# Nanobody variants against a YbgC/FadM family thioesterase

The target was a YbgC/FadM family acyl-CoA thioesterase from Campylobacterales.

Target sequence: MQIRVYYEDTDTGGIVYHSNYLNFCERARSQAFFDKGLMPYLEDGHFVARKIIADYFKSAKLGDVLEVKTELTQMKAASFTLKQTVYKEDEKLFELEILLAHISFEGAPKKIDKETKELILSLF

Starting nanobody (VHH), numbered sequentially along the chain: QLQLVESGGGLVQAGGSMRLSCAASGTLRIALMGWHRQAPGKQRELVAKIKDDDTPYDDSVKGRFTISRDNTKNTVYLQMNSLKVEDTAVYYCAAAWRWGPIKFYWGQGTQVTVSS

Backbone model:
């Protein structure tokens, strides 16, 4: 997924503010569902970030066009883990490891059913 | 509410052909429609699915089965050729609606029996 850096993504120095890399990654993983005509949540719950490991290598700036690549690294009974990497051209800028847990709308952990696991595996 | 009605199952001899139909009723647009099957004593498995730009098939049915869609009738077909005894199963239509929460809707199932 490609993302252009706009003013809203930058600090006063014209460099992408560090938290916005997380937003770029969120757009990319949600877009995988949208590309299939689906919403990124279930009838009985949604996916909540439980753990994030972020590594920052180099800065992006206003007007840059970035590429976010997403791959699934682990599927569990009630969660899955993604590795998301942000590039400018071929240069790696940022890497995210994120654990997404299936949580009911009432806040309880829930298993991911077989068909939903298969869907998630097919998206990434 | 989405309702799926399957038809076209029955008894057929090995080497024969059969066409299953699945009609979706309601006002909801469909993102995914597909066919699954459950053989006796086995878990339900994907046979074929249709989405906007892709039609994945299970390897065991490639070249023999063809999925197609009539969007004007919200109907998906499974054309089954060169049927084998191991194709004997209850065949289920499944769908997920477009732009809603992820939920799979299932038909009642239709029995396909392939005799040798």
């Amino acid at each position: 997924m490609q993302i252009r850096v706009y003013y809203e993504d930058t600090d006063t120095g014209g460099i992408v503010y560090h938290s916005n890399y997380l937003n770029f990654c969120e757009r990319a993983r949600s877009q995988a569902f949208f590309d299939k005509g689906l919403m990124p949540y279930l009838e009985d719950g949604h996916f909540v970030a439980r753990k994030i490991i972020a590594d920052y290598f180099k800065s992006a700036k206003l007007g840059d066009v970035l590429e976010v690549k997403t791959e699934l690294t682990q599927m569990k009974a009630a969660s899955f883990t993604l590795k998301q990497t942000v590039y400018k051209e071929d240069e790696k800028l940022f890497e995210l490891e994120i654990l997404l847990a299936h949580i009911s709308f009432e806040g309880a952990p829930k298993k991911i059913d077989k068909e939903t696991k298969e869907l998630i595996l097919s998206l990434f | 509410q989405l309702q799926l009605v399957e038809s076209g199952g029955g008894l057929v001899q090995a080497g024969g052909s059969m066409r299953l139909s699945c009609a979706a009723s309601g006002t909801l647009r469909i993102a995914l429609m597909g066919w699954h099957r459950q053989a006796p004593g086995k878990q339900r498995e994907l046979v074929a699915k249709i989405k906007d730009d892709d039609t994945p098939y299970d390897d065991s049915v490639k070249g023999r089965f063809t999925i197609s869609r009539d969007n004007t009738k919200n109907t998906v077909y499974l054309q089954m050729n060169s049927l084998k005894v191991e194709d004997t199963a209850v065949y289920y239509c499944a769908a997920a609606w477009r732009w809603g929460p992820i939920k799979f809707y299932w038909g009642q199932g239709t029995q396909v029996t392939v005799s040798s």

All structures and binding outcomes described here were computed, and none was measured in an experiment.

## CDR3 and CDR1

Phe104→His, in CDR3 of the starting nanobody, made predicted binding much weaker. Phe104 had rested against Glu115 in a target helix, whereas the histidine design could not be placed reliably. A smaller, more polar ring may have been a poor partner for the aliphatic part of that glutamate. The starting design remained the baseline.

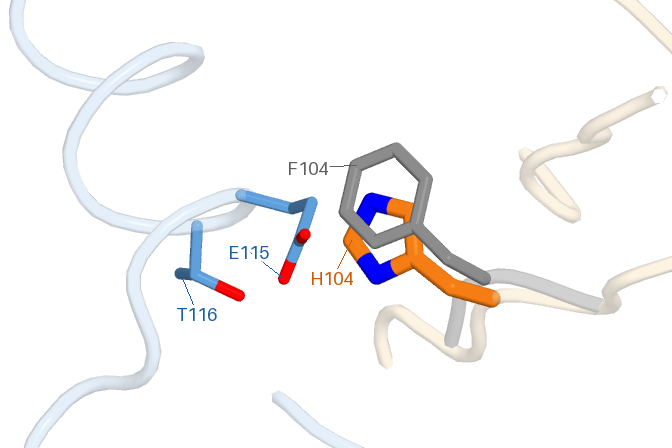
Phe104→His laid onto the earlier pose beside target Glu115 and Thr116, with the old side chain gray, the new one orange and target residues blue. These views use one predicted model apiece and draw its polar contacts as dashes; a bond that most other predictions lack is treated as absent in the text.

Pro101→Ile, also in CDR3, was expected to hurt binding badly and was dropped. The proline had lain against target loop residues Tyr41, Leu42 and Glu43, and no dependable binding arrangement emerged without it. Isoleucine is also nonpolar, so proline's shape or its restraint of the backbone probably mattered more than hydrophobicity alone.

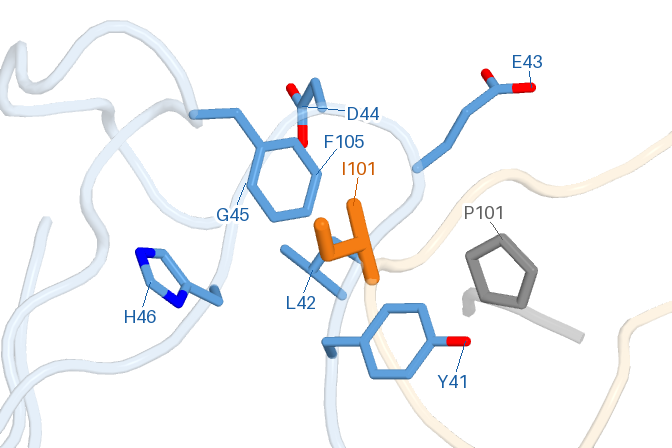
Pro101→Ile superimposed on the earlier pose, with target Tyr41, Leu42, Glu43 and nearby residues.

Ala31→Asn, in CDR1, left predicted binding essentially unchanged. Alanine had touched target Leu38, while asparagine instead hydrogen-bonded to the backbone of target Lys36 and Gly37. Binder Gly100 also gained a backbone hydrogen bond with target Met39. The new bonds may only have offset the lost nonpolar contact and the cost of removing water from polar groups. The baseline kept alanine.

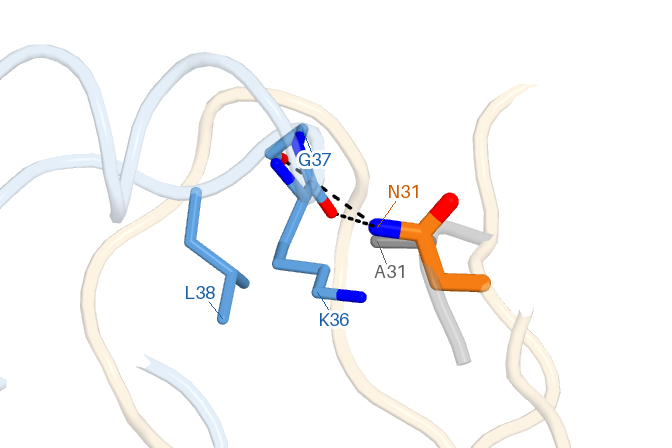
Ala31→Asn beside target Lys36, Gly37 and Leu38.

With Pro101→Ala, the nanobody was predicted to bind far more weakly, so proline stayed. Its contacts along target Tyr41 to Glu43 again gave way to an uncertain placement. Since a small replacement fared as poorly as a bulky one, crowding was an unlikely common cause. Both results suggested that the proline ring helped shape CDR3 to the target loop.

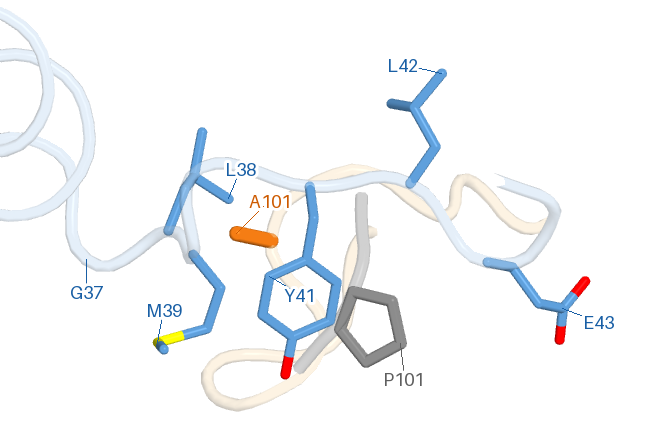
Pro101→Ala laid onto the earlier pose, with target residues including Met39, Tyr41, Leu42 and Glu43.

Phe104→Trp reduced predicted binding and was not kept. Phenylalanine's contact with target Glu115 had no trustworthy counterpart, because the model could not settle where this design sat. The loss was smaller than with histidine, consistent with a site that suited a hydrophobic ring but accommodated phenylalanine better than the larger indole.

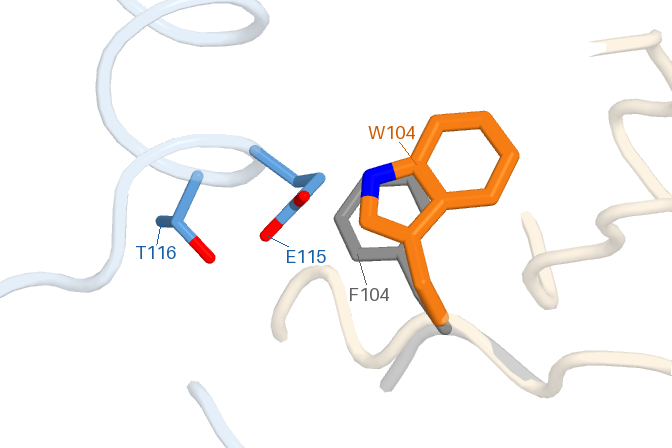
Phe104→Trp overlaid on the earlier pose near target Glu115 and Thr116.

## CDR2 and position 102 of CDR3

Lys51→Asn, in CDR2, made predicted binding stronger. The binder's lysine had held a positive charge close to that of target Lys36. Neutral asparagine sat against that residue instead, and binder Asp53 and Asp54 both formed salt bridges to it. Removing the repulsion probably let the target lysine engage the acidic part of CDR2. This design became the baseline.

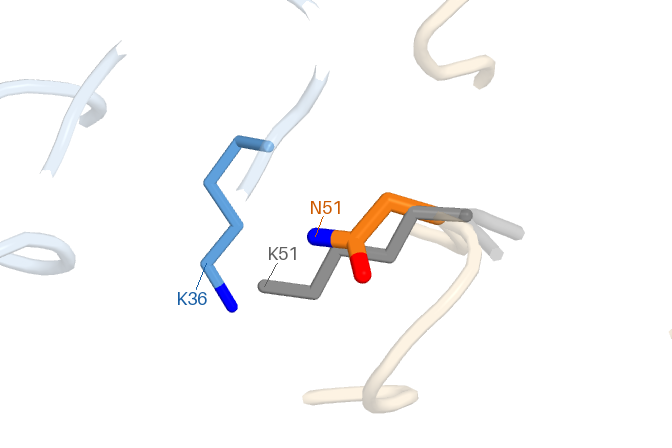
Lys51→Asn next to target Lys36.

Ile102→Tyr, in CDR3, sharply reduced predicted binding and was set aside. Isoleucine had nestled among target Phe33, Tyr41, Leu42 and Leu119, with its backbone hydrogen-bonded to those of target Tyr41 and Glu43. The tyrosine design had no reliable placement. Its long ring and hydroxyl may have fitted poorly into that hydrophobic patch.

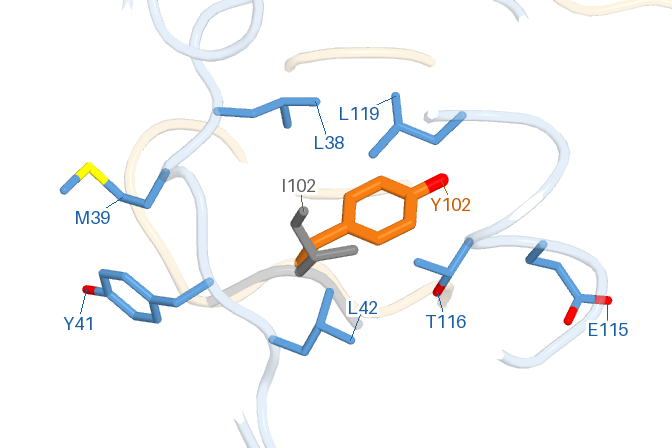
Ile102→Tyr among target residues including Tyr41, Leu42 and Leu119.

The design with Pro56→Leu, in CDR2, was predicted to bind more tightly. Proline had made no consistent contact with the target, and leucine only grazed target Ser122. Nearby, binder Asn51 gained a hydrogen bond to the backbone of target Lys36, while binder Asp53 lost its salt bridge to that lysine. So light a touch hardly explained the gain, which may have come from CDR2 settling differently without the proline. Leu56 joined Asn51 in the baseline.

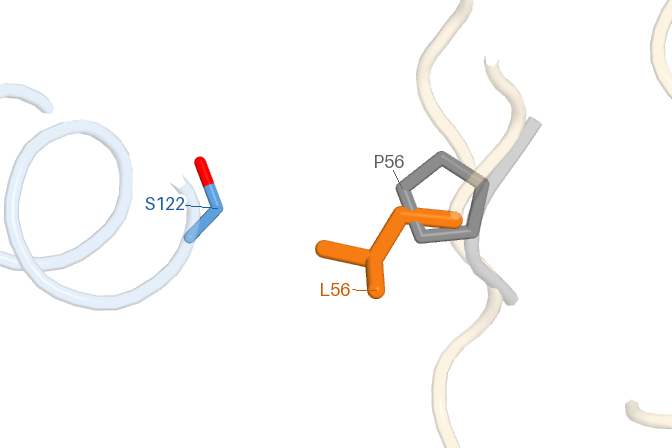
Pro56→Leu near target Ser122.

## CDR3 along the target loop and helices

Ile102→Arg made predicted binding far weaker and was discarded. In the baseline, isoleucine lay against target Phe33, Leu42 and Leu119 and retained its backbone bonds to target Tyr41 and Glu43. With arginine, the binding geometry was uncertain. Burying a charge there would be costly, and together with the tyrosine result this suggested a need for a compact, nonpolar side chain.

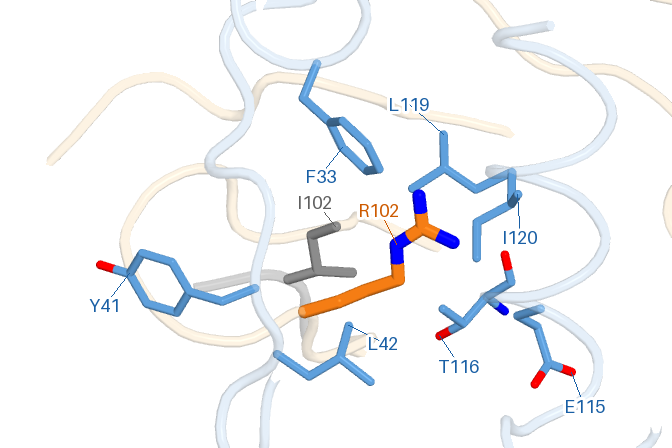
Ile102→Arg laid onto the earlier pose, with target Phe33, Tyr41, Leu42, Leu119 and their neighbors.

Predicted binding fell steeply with Arg98→Trp, so the baseline kept arginine. Both side chains leaned on target Gly37, but with tryptophan the nanobody shifted, and binder Ile102 lost its backbone hydrogen bond to target Glu43. The rigid indole may have displaced CDR3 where flexible arginine could adapt, preserving a local contact at the expense of one farther along.

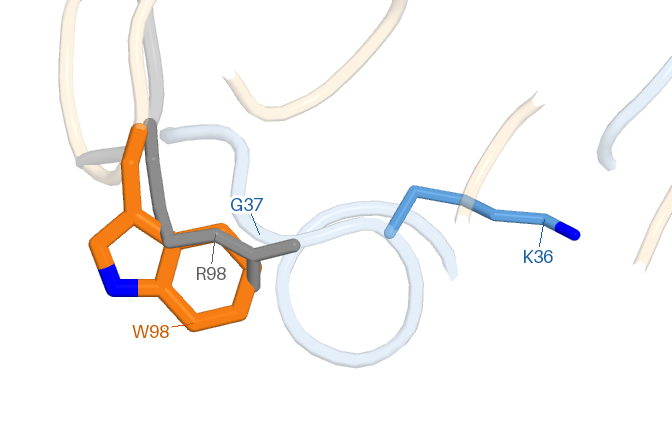
Arg98→Trp beside target Lys36 and Gly37.

Trp99→Arg was expected to hurt binding and was not carried forward. Tryptophan had covered target Phe34, Gly37 and Leu38 while forming a backbone hydrogen bond with Gly37. Arginine preserved the bond but lost the packing, which pointed to the broad aromatic surface as a contribution in its own right.

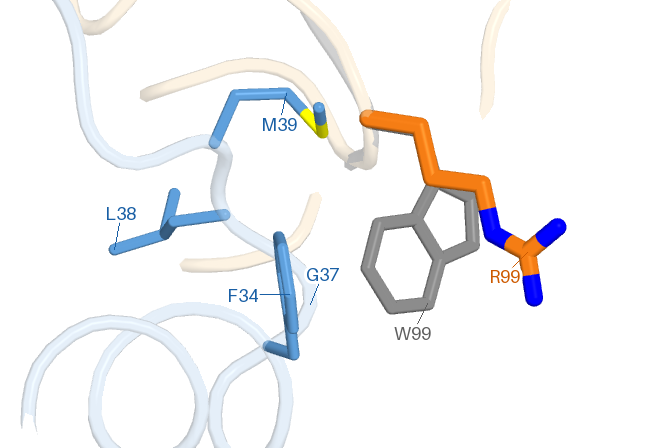
Trp99→Arg with target Phe34, Gly37, Leu38 and Met39.

Gly100→Leu greatly reduced predicted binding, and glycine was retained. It had only brushed target Met39, yet the leucine design could not be positioned with any certainty. That slight contact did not account for the loss. Glycine may have allowed a backbone turn, or a close approach to the target, that leucine could not.

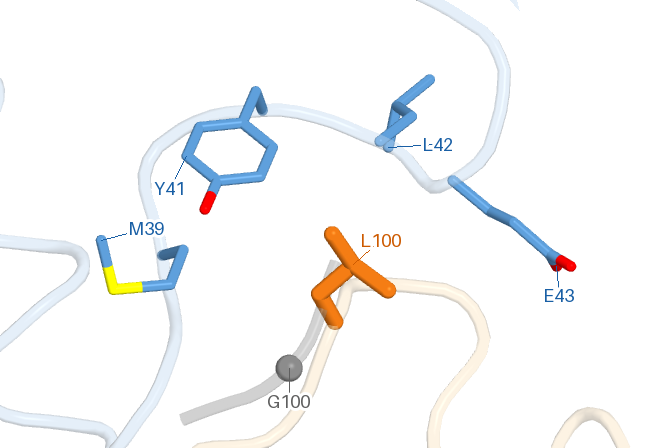
Gly100→Leu near target Met39, Tyr41, Leu42 and Glu43.

Phe104→His, now made on the baseline carrying Asn51 and Leu56, again gave much weaker predicted binding and was dropped. Here phenylalanine had contacted target Leu119 as well as Glu115, and histidine once more left the complex poorly defined. The CDR2 changes evidently did not relieve the need for a hydrophobic ring at this position.

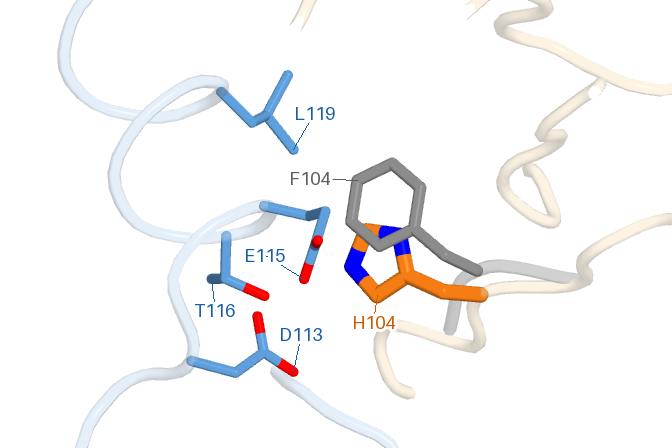
Phe104→His superimposed on the earlier pose, with target Asp113, Glu115, Thr116 and Leu119.

## Around target Leu38 and Ser122

With Ala31→Asp in CDR1, the design was predicted to bind far more weakly, so alanine stayed. Alanine had sat against target Leu38, but aspartate yielded no dependable model of the complex. Similarly sized asparagine had been tolerated in the starting design, making charge a likelier cause than bulk. A carboxylate would be ill suited to a leucine neighbor and could not donate hydrogen bonds to backbone carbonyls.

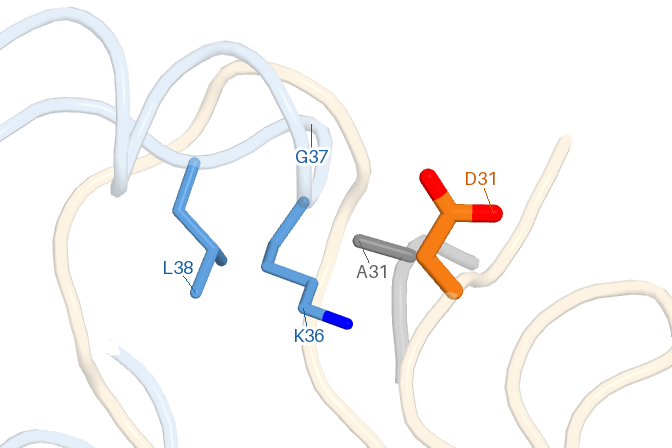
Ala31→Asp beside target Lys36, Gly37 and Leu38.

Lys49→Leu, in CDR2, weakened predicted binding and was not adopted. Lysine had hydrogen-bonded to Ser122 in a target helix, while leucine made no lasting contact. Binder framework residue His36 gained a hydrogen bond to target Glu118, binder Leu46 came against the same glutamate, and binder Trp99 reached target Met39. These additions apparently did not make up for losing the lysine's polar contact.

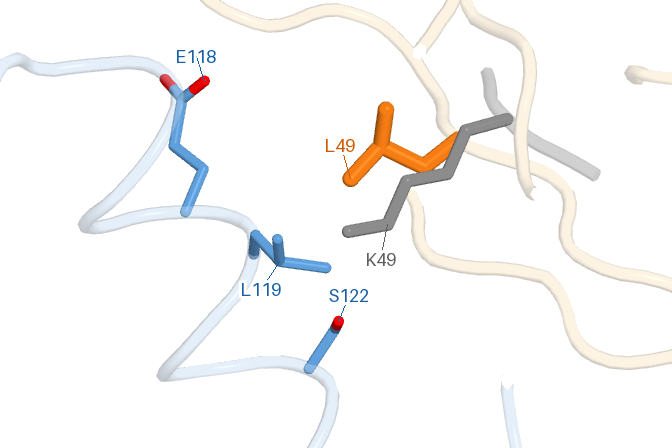
Lys49→Leu near target Glu118, Leu119 and Ser122.

Trp99→Leu, in CDR3, reduced predicted binding, leaving the baseline as it was. Like arginine, leucine kept the backbone bond to target Gly37 but lost the side-chain contacts with target Phe34, Gly37 and Leu38. Binder Ile102 also lost its backbone bond to target Glu43. Hydrophobicity alone seemed insufficient, since neither replacement supplied tryptophan's wide, flat face.

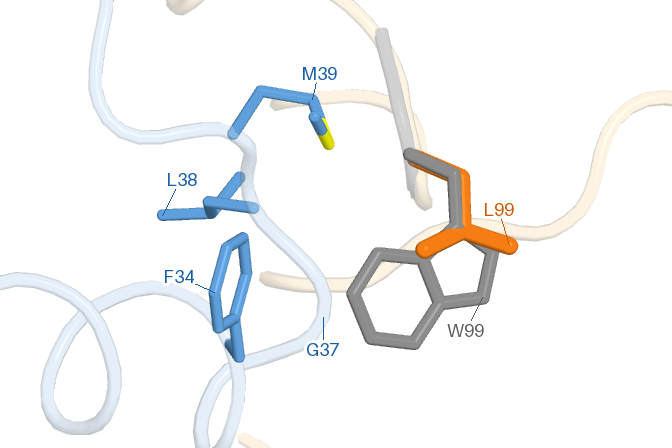
Trp99→Leu with target Phe34, Gly37, Leu38 and Met39.

Ala96→Val, near the start of CDR3, made predicted binding much stronger. Alanine and valine each made only glancing contact with target Leu38, so the contacts did not explain the gain. The branched side chain might have filled space at the base of CDR3 or steadied its conformation. The change was carried into the baseline.

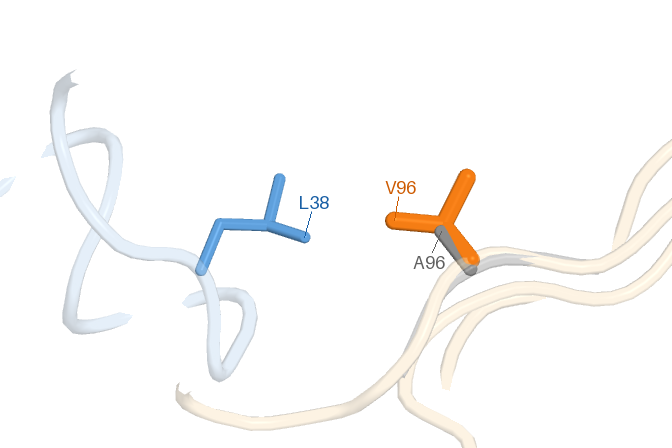
Ala96→Val next to target Leu38.

## The whole interface

The best design overall was Lys51→Asn + Pro56→Leu + Ala96→Val. It was predicted to bind far more tightly than the starting nanobody, and its interface was modelled with confidence.

Final sequence: QLQLVESGGGLVQAGGSMRLSCAASGTLRIALMGWHRQAPGKQRELVAKINDDDTLYDDSVKGRFTISRDNTKNTVYLQMNSLKVEDTAVYYCAAVWRWGPIKFYWGQGTQVTVSS

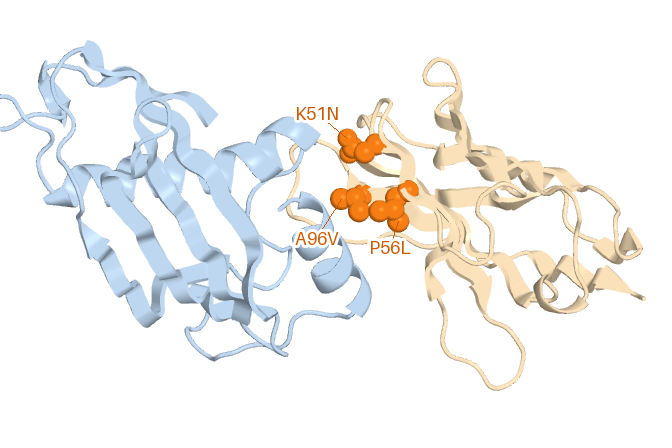
The whole final complex, with the target pale blue, the binder pale orange and the side chains that differ from the start as orange spheres.

The predictions favored a binder whose CDR3 carried the interface, pairing its backbone with target Gly37, Tyr41 and Glu43. Within CDR3, they preferred a broad aromatic Trp99, a minimal Gly100, a constrained Pro101, a compact nonpolar Ile102 and a hydrophobic ring the size of Phe104. Valine was favored over alanine at binder position 96, and flexible arginine over tryptophan at 98. Binder Lys103 formed a salt bridge with target Glu43, and framework residues Arg44 and Trp106 met target Lys114 and Glu115, respectively, though none of these binder positions was varied.

In CDR2, the predictions favored neutral Asn51 beside target Lys36, with acidic Asp54 bridging to it, along with Lys49 for hydrogen bonding to target Ser122 and leucine over proline at 56. They argued against a positive charge close to target Lys36, a negative charge at binder position 31, large polar or charged side chains at 102, and disturbing the Gly100 and Pro101 pair in CDR3.